Side-chain replacements in a nanobody against the thioesterase PaaI

The target was the bacterial acyl-coenzyme A thioesterase PaaI: MTDRDTRTDAQALAEACAEAMWAEDHASRGLGMRIDAIAPGRATLSMEISQAMVNGHGIAHGGFIFTLADSAFAFACNGYDNITVAQSNQITYLAPGRLGERLTATAHEVARPGRSGLYDVRVTNPDGTVIAEFRGQSRSLGKPLLPRPDPEGGEK

The starting nanobody, numbered sequentially rather than by an antibody scheme, was: QVQLVETGGGLVQPGGSLRLSCTASGFTFSEYPMNWVRQAPGKGLEWLSLISGKGSYISYADSVKGRFTISRDNAKNTLYLQMNSLQPDDTAVYFCARMKFSISSSGVLYFAHWGQGTQVTVSS

Co-folded model of the target and the binder:
């Protein structure tokens, strides 16, 4: 009972944090991203490559692939009710993303020592081809993401 | 257009109970965390409780823990607050609010959308 409740609470917390972030995530929503899965230290997001994202050859500009991976990283590292920001990110592009493809970014936690976090994100196309590999280094700020009964109550 | 409408307030004796409802429209209710907040006469807003979109994560302010129960019915787009053991200090206008990410350096809550509120008065 207790161990099951603890795991359920962690999953419920991660989902609540993702809902809170998503509500006003104008960048991710504006690019047509979708949250496909959330778990503690994990997030899967997807995005269709639109005409606004491609060059004259129908190939996605790498910045949009980076943004998809960065959003997946952000949702993965913020599932602990502790505001967490990116500190350093790196990406390696392995294949083109093409107009009309729905790319999927799968993020998972590698390690979370202290206030630091290390996350890997793999971006794939519908055929399973790896489009990019991304590693994010995060830093937690020690501030709650969700409302708390204490220091902030009452402010509109 | 996002709309939140609170009902169920009224006059109640100390120790009594009330159930508040909040009917939501204009957005996909099940995708958003929802909150209850209140404002007592002459005072600022006090956050009371949060429930996640799926209803699986719930938290309460210490002032209401054990007395108030938040719930939601996503099929009816309705948020509830069951209030038991009411005391005069619970007298306030009660609002439901759609969650927004906390954005200040102090962790101050910011709610994007509010109902008009329902008055709860606890008085002998």
């Amino acid at each position: 009972m207790t161990d099951r409740d603890t795991r359920t609470d962690a999953q419920a917390l991660a989902e609540a944090c993702a809902e809170a972030m998503w509500a006003e995530d104008h960048a991710s929503r504006g690019l047509g991203m979708r949250i496909d899965a959330i778990a503690p230290g994990r997030a899967t997001l997807s995005m269709e490559i639109s005409q606004a994202m491609v060059n004259g050859h129908g190939i996605a500009h790498g910045g949009f692939i980076f943004t998809l991976a960065d959003s997946a990283f952000a949702f993965a590292c913020n599932g602990y009710d502790n505001i967490t920001v990116a500190q350093s990110n790196q990406i390696t592009y392995l294949a083109p993303g093409r107009l009309g493809e729905r790319l999927t970014a799968t993020a998972h936690e590698v390690a979370r020592p202290g206030r630091s976090g290390l996350y890997d994100v793999r971006v794939t196309n519908p055929d399973g081809t790896v489009i990019a590999e991304f590693r994010g280094q995060s830093r937690s700020l020690g501030k709650p993401l969700l409302p708390r009964p204490d220091p902030e109550g009452g402010e509109k | 257009q996002v709309q939140l409408v609170e009902t169920g307030g009224g006059l109640v004796q100390p120790g009594g109970s009330l159930r508040l409802s909040c009917t939501a429209s204009g957005f996909t209710f099940s995708e958003y965390p929802m909150n209850w907040v209140r404002q007592a006469p002459g005072k600022g807003l006090e956050w009371l409780s949060l429930i996640s979109g799926k209803g699986s994560y719930i938290s309460y302010a210490d002032s209401v823990k054990g007395r108030f129960t938040i719930s939601r019915d996503n099929a009816k787009n309705t948020l509830y607050l069951q209030m038991n053991s009411l005391q005069p200090d619970d007298t306030a206008v009660y609002f439901c609010a759609r969650m927004k990410f906390s954005i200040s350096s102090s962790g101050v809550l910011y709610f994007a959308h509010w109902g008009q509120g329902t008055q709860v008065t606890v008085s002998s």

Every structure and effect described here was predicted by computation, and none was measured.

1. The first round replaced two nanobody residues, S to T at position 52 in CDR2 and K to P at position 100 in CDR3. The variant was predicted to bind better and became the parent sequence. Each new residue kept its predecessor's partner, T52 against target A16 and P100 against target E24, but the nanobody shifted. Its Y32 gained a hydrogen bond to the backbone of target A23, and its F101 traded target I83 for L146 and P147. Meanwhile, binder K54 lost a salt bridge to target E15, and binder M99 left target A20. The benefit may have come from this repositioning, though neither replacement was tested alone.

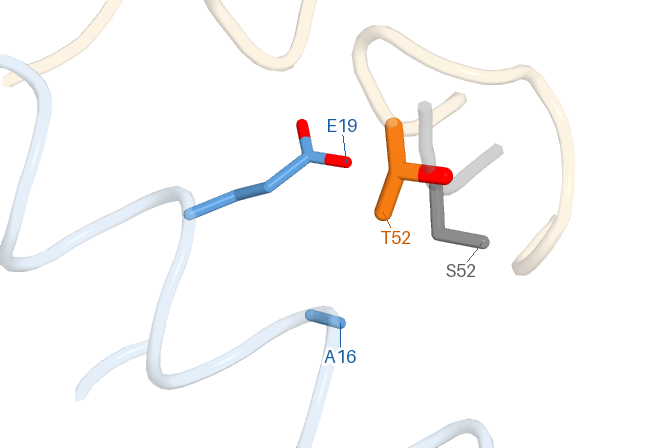
S to T at position 52 is shown near target A16 and E19, with the old side chain gray, the new one orange and target residues blue. Each close-up shows one of several predicted models, with close polar atoms joined by dashes; some don't hold up in repeat predictions, and the text doesn't count them.

2. P to I at position 33 in CDR1 was paired with M to G at position 99 in CDR3. This design was predicted to bind worse and was set aside. Binder P33 had rested against target E19 and A20, whereas I33 reached only A20. Binder M99 had lain against target P147, and glycine, with no side chain, held no stable contact. Either loss could have contributed.

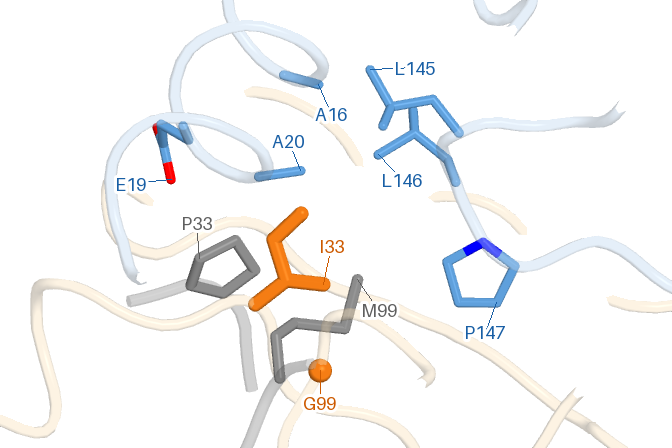
P to I at position 33 and M to G at position 99 appear with target E19, A20 and L145 to P147.

3. P to I at position 33 was then made alone. Predicted to bind far better, this variant became the parent sequence. I33 met both E19 and A20 on the target helix, as proline had, and its branched hydrocarbon side chain may have fitted them more closely. Binder Y32 moved its hydrogen bond from target A23 to E24, binder F101 added target P144, and binder P100 eased away from target E24. Since this design differed from the previous one only at position 99, glycine there accounted for the setback in round 2.

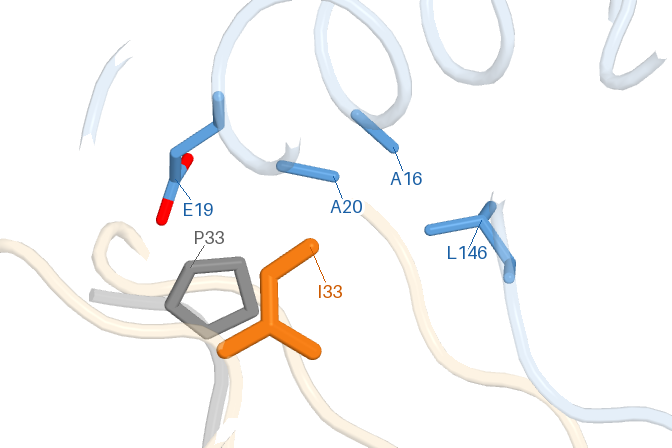
P to I at position 33 is drawn beside target A16, E19, A20 and L146.

4. Four replacements spanned the CDRs: E to D at position 31, Y to H at position 32, S to N at position 56 and P to F at position 100. Predicted binding was worse, so none was kept. The shorter D31 lacked the salt bridge from binder E31 to target R29, and H32 lost tyrosine's hydrogen bond to target E24, only grazing the helix. N56 gained a hydrogen bond to target E15 and F100 leaned on target E24. However, the nanobody moved, and its F101 gave up target P144, L146 and P147 for I83. The new contacts apparently did not repay those lost.

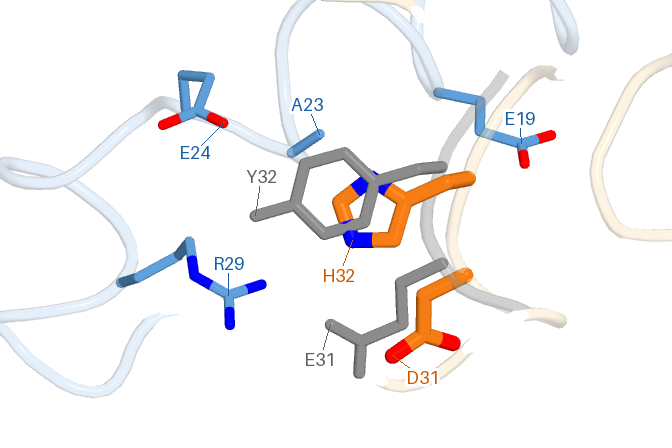
Y to H at position 32 and E to D at position 31 are shown with target E19, A23, E24 and R29.

5. With Y to F at position 32 and F to L at position 101, the nanobody was predicted to bind worse, and the parent sequence stood. F32 still covered target A23 and E24 but had no hydroxyl for the hydrogen bond. Binder F101 had spanned the target loop from P144 to P147, while the smaller leucine reached only P147. These losses seemed to outweigh gains elsewhere, including a hydrogen bond from the backbone of binder G107 to target K143.

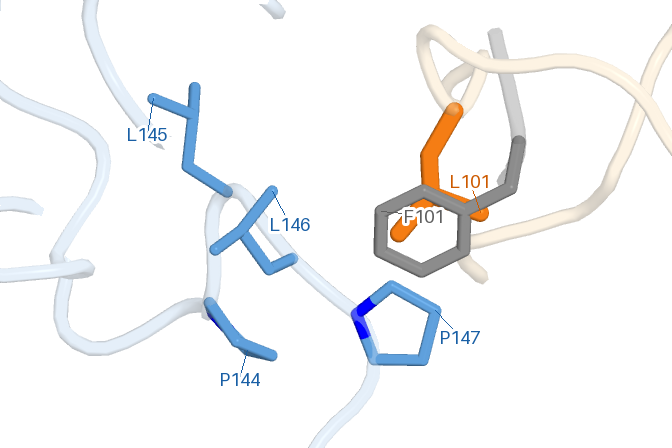
F to L at position 101 appears beside target P144, L145, L146 and P147.

6. This round combined T to V at position 52, G to A at position 53, P to L at position 100 and F to I at position 101. The result was predicted to bind far worse and was dropped. V52 added target E19 to its contact with A16, A53 preserved a backbone hydrogen bond to target E19, and L100 lay against target E24. I101 met target I83 but retained only L145 of the loop. As the nanobody shifted, its Y32, I33 and framework W47 lost target A23, E19 and P147, respectively. Local hydrophobic gains probably came at the expense of the overall fit.

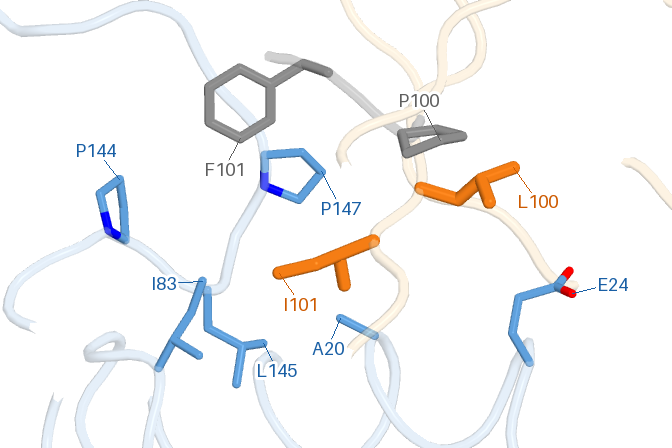
F to I at position 101 and P to L at position 100 are shown near target E24, I83, L145 and P147, with the old binder overlaid on the new pose.

7. E to Y at position 31 in CDR1 came with F to I at position 111 in CDR3. The pair made predicted binding far worse and was discarded. In the parent sequence, E31 paired with the positive charge of target R29, and F111 rested on target P147. The variant could not be placed reliably, so its contacts were unknown. Removing the charge, or an aromatic face well suited to proline, could have been responsible.

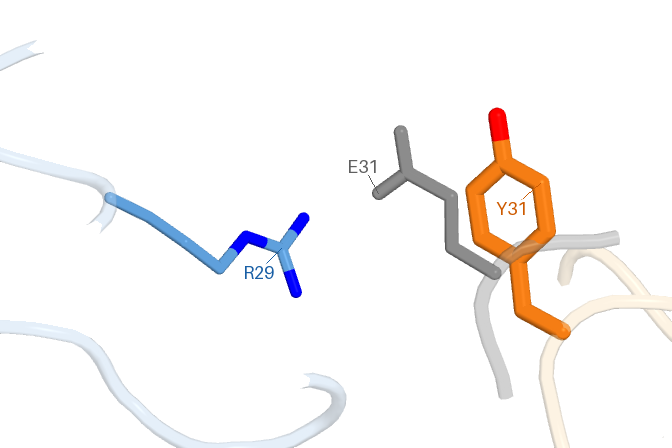
E to Y at position 31 is drawn with target R29.

8. A single replacement in CDR2, S to G at position 56, left predicted binding about the same, and the parent sequence was retained. Serine had only brushed target A12 and E15, and glycine stayed in marginal contact with A12. The serine side chain therefore seemed to contribute little.

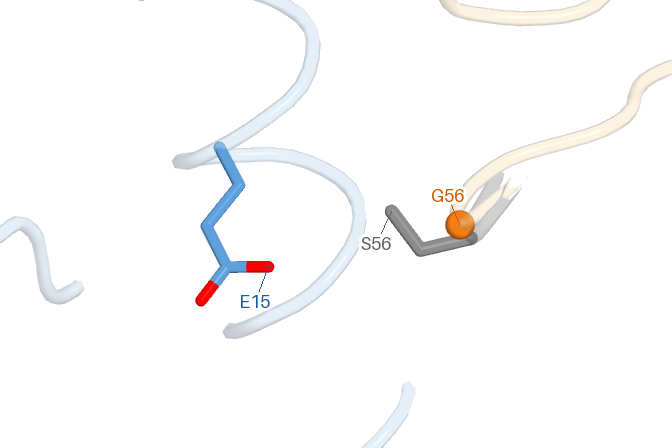
S to G at position 56 appears near target E15.

9. The replacements were Y to R at position 32, N to D at position 35, L to V at position 50 and F to I at position 101. This variant was predicted to bind far worse and was not kept. No dependable model of its complex emerged. In the parent sequence, L50 and F101 both pressed on target P147, with N35 at its fringe, while Y32 held the target helix. Shrinking two hydrophobic residues and adding a charge near that proline may have been costly, but their effects could not be separated from that of binder R32.

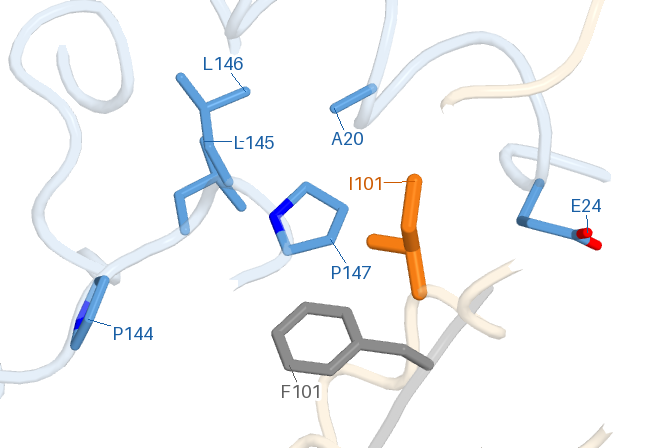
F to I at position 101 is shown with target A20, E24 and P144 to P147.

10. Made alone, Y to R at position 32 gave a design predicted to bind far worse, leaving the parent sequence in place. R32 kept the contact with target A23 and formed a salt bridge to target E24 in place of tyrosine's hydrogen bond. Yet the nanobody shifted, breaking the salt bridge from its E31 to target R29 and drawing its F101 off target P144. An attractive charge pair apparently failed to cover the cost of that rearrangement in this sequence.

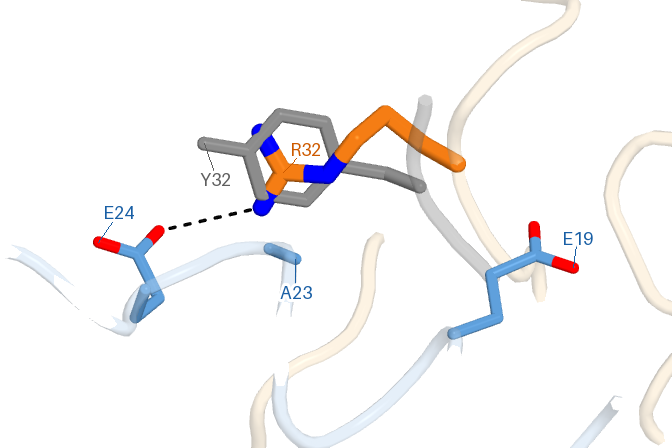
Y to R at position 32 is drawn beside target E19, A23 and E24.

11. I to P at position 33 was combined with F to Y at position 101. Binding was predicted to be far worse, and both were dropped. Binder I33 had sat against target E19 and A20, and binder F101 along the target loop, but the variant's placement was too uncertain to compare. Restoring proline reversed the very favorable replacement of round 3 and was a plausible cause. Whether the extra hydroxyl also suited the nonpolar loop poorly remained open.

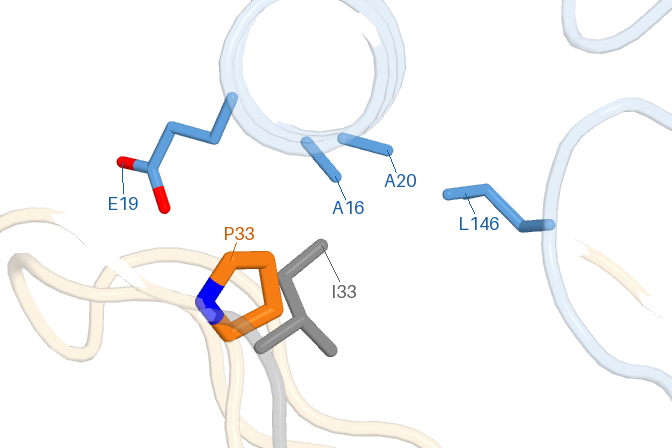
I to P at position 33 appears with target A16, E19, A20 and L146.

12. A variant carrying E to D at position 31 and R to F at position 98 was predicted to bind far worse and went no further. Two salt bridges disappeared, from binder E31 to target R29 and from binder R98 in CDR3 to target E24. D31 merely skimmed target A23, and F98 found no lasting partner. The nanobody settled differently, with its I33 leaving target E19 and A20 for L146 and its N35 engaging target P147 and P149. The charge pairs may have helped hold this parent sequence's CDR1 over the helix.

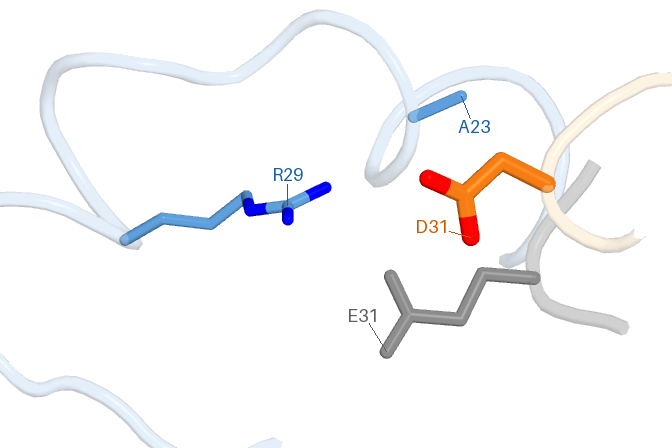
E to D at position 31 is shown near target A23 and R29.

13. This round brought together Y to R at position 32, S to G at position 56, M to G at position 99 and I to Y at position 103. The combination was predicted to bind better and became the parent sequence. In CDR3, I103 had made no stable contact, whereas Y103 hydrogen-bonded to the backbone of target R148 and lay against target D150. R32 again formed a salt bridge with target E24, and again binder E31 lost target R29 and binder F101 lost target P144. G56 stayed peripheral, G99 gave up target P147, and binder P100 regained target E24. R32 and G99 had been unfavorable earlier and G56 neutral, so tyrosine's longer reach along the loop may have compensated. It was never tested alone, however, and the gain could be assigned only to the four together.

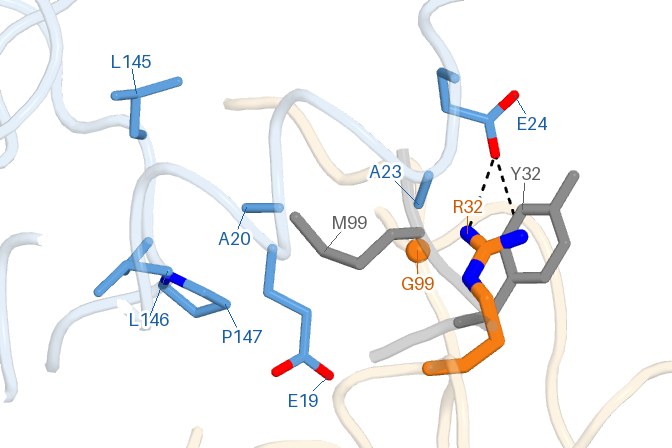
Y to R at position 32 and M to G at position 99 are drawn with target A23, E24 and L145 to P147.

14. Two CDR3 replacements followed, V to T at position 108 and F to L at position 111. The variant was predicted to bind worse, and neither was carried forward. Position 108 had no consistent target contact with either side chain. Binder F111 had rested on target P147, a contact that leucine failed to keep. Losing the aromatic ring was the likelier explanation, although an indirect effect of binder T108 remained possible.

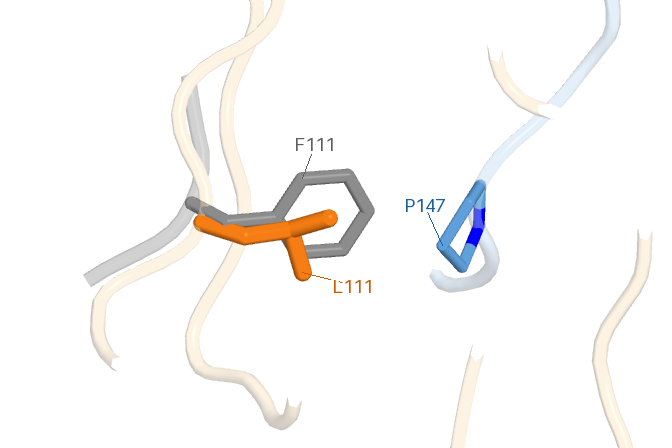
F to L at position 111 appears beside target P147.

15. G to A at position 53, G to T at position 55 and Y to R at position 57, all in CDR2, accompanied F to H at position 101. The design was predicted to bind far worse and was rejected. In the parent sequence, Y57 covered target A12, L13 and A16, and F101 covered target L145 to P147. The backbone of binder G53 bonded to target E19, while binder G55 had no regular partner. More polar residues facing both nonpolar patches may have hurt, but there was no trustworthy arrangement of the variant against which to check this.

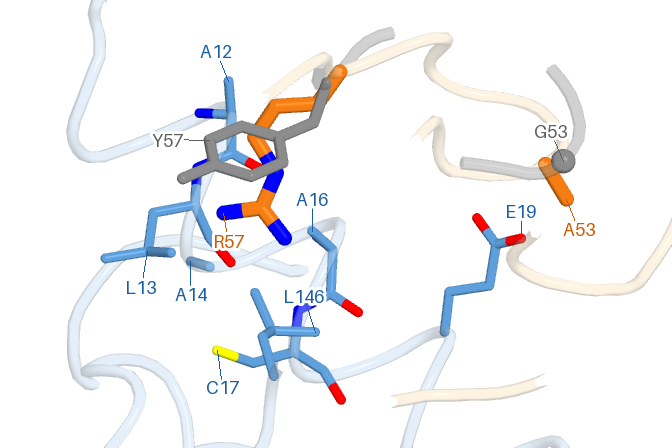
Y to R at position 57 and G to A at position 53 are shown near target A12, L13, A16 and E19, with the variant overlaid on the earlier design's pose.

16. Y to V at position 57 and L to K at position 109 produced a nanobody predicted to bind far worse, so the parent sequence stayed. Its position on the target could not be established. Valine was probably too short to cover target A12, L13 and A16 as tyrosine had. Binder L109 had no persistent target contact, but a charge there might also have disturbed CDR3.

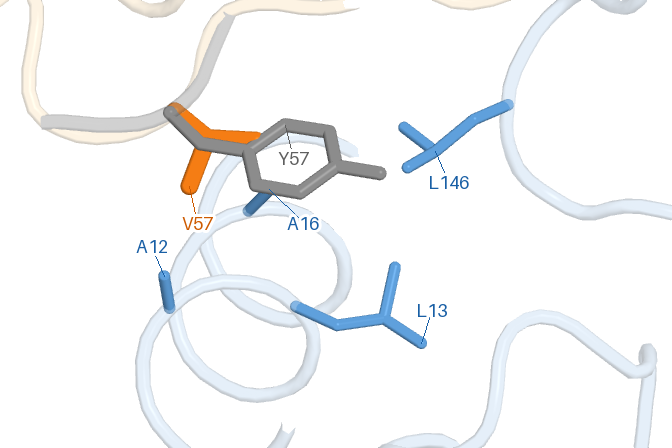
Y to V at position 57 is drawn with target A12, L13, A16 and L146, with the variant superimposed on the earlier design's pose.

The best design overall came from round 13 and carried R32, I33, T52, G56, G99, P100 and Y103. Its interface was modelled with confidence, and it was predicted to bind far better than the starting nanobody.

Its sequence was: QVQLVETGGGLVQPGGSLRLSCTASGFTFSERIMNWVRQAPGKGLEWLSLITGKGGYISYADSVKGRFTISRDNAKNTLYLQMNSLQPDDTAVYFCARGPFSYSSSGVLYFAHWGQGTQVTVSS

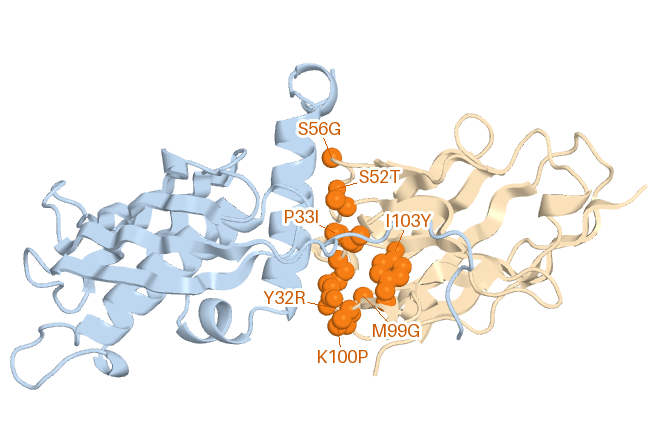
The whole final complex shows the target in pale blue and the binder in pale orange, with side chains that differ from the start as orange spheres.

The predictions favored a binder that held both the target's helical surface from A12 to E24 and its loop from L145 to D150. On the helix, they favored an aromatic binder Y57 over target A12, L13 and A16, a small T52 beside target A16, and a backbone hydrogen bond from G53 to target E19. The branched, hydrophobic I33 against target E19 and A20 was the clearest single gain. Target E24 had a polar partner at binder position 32 in the best designs, with binder P100 alongside. Tyrosine filled that role, while arginine was favored only in combination.

On the loop, the predictions favored aromatic binder residues: F101 across target L145 to P147, F111 on target P147, framework W47 along target P147 to P149, and Y103 reaching target R148 and D150. Binder position 56 accepted serine or glycine.

They argued against replacing binder Y57, F101 or F111, or removing salt bridges without compensation, although that evidence came largely from combined replacements. They also argued against carrying binder R32 or G99 into a design on its own, and against judging a replacement by a new local contact when it pulled the rest of the nanobody away from the helix or the loop.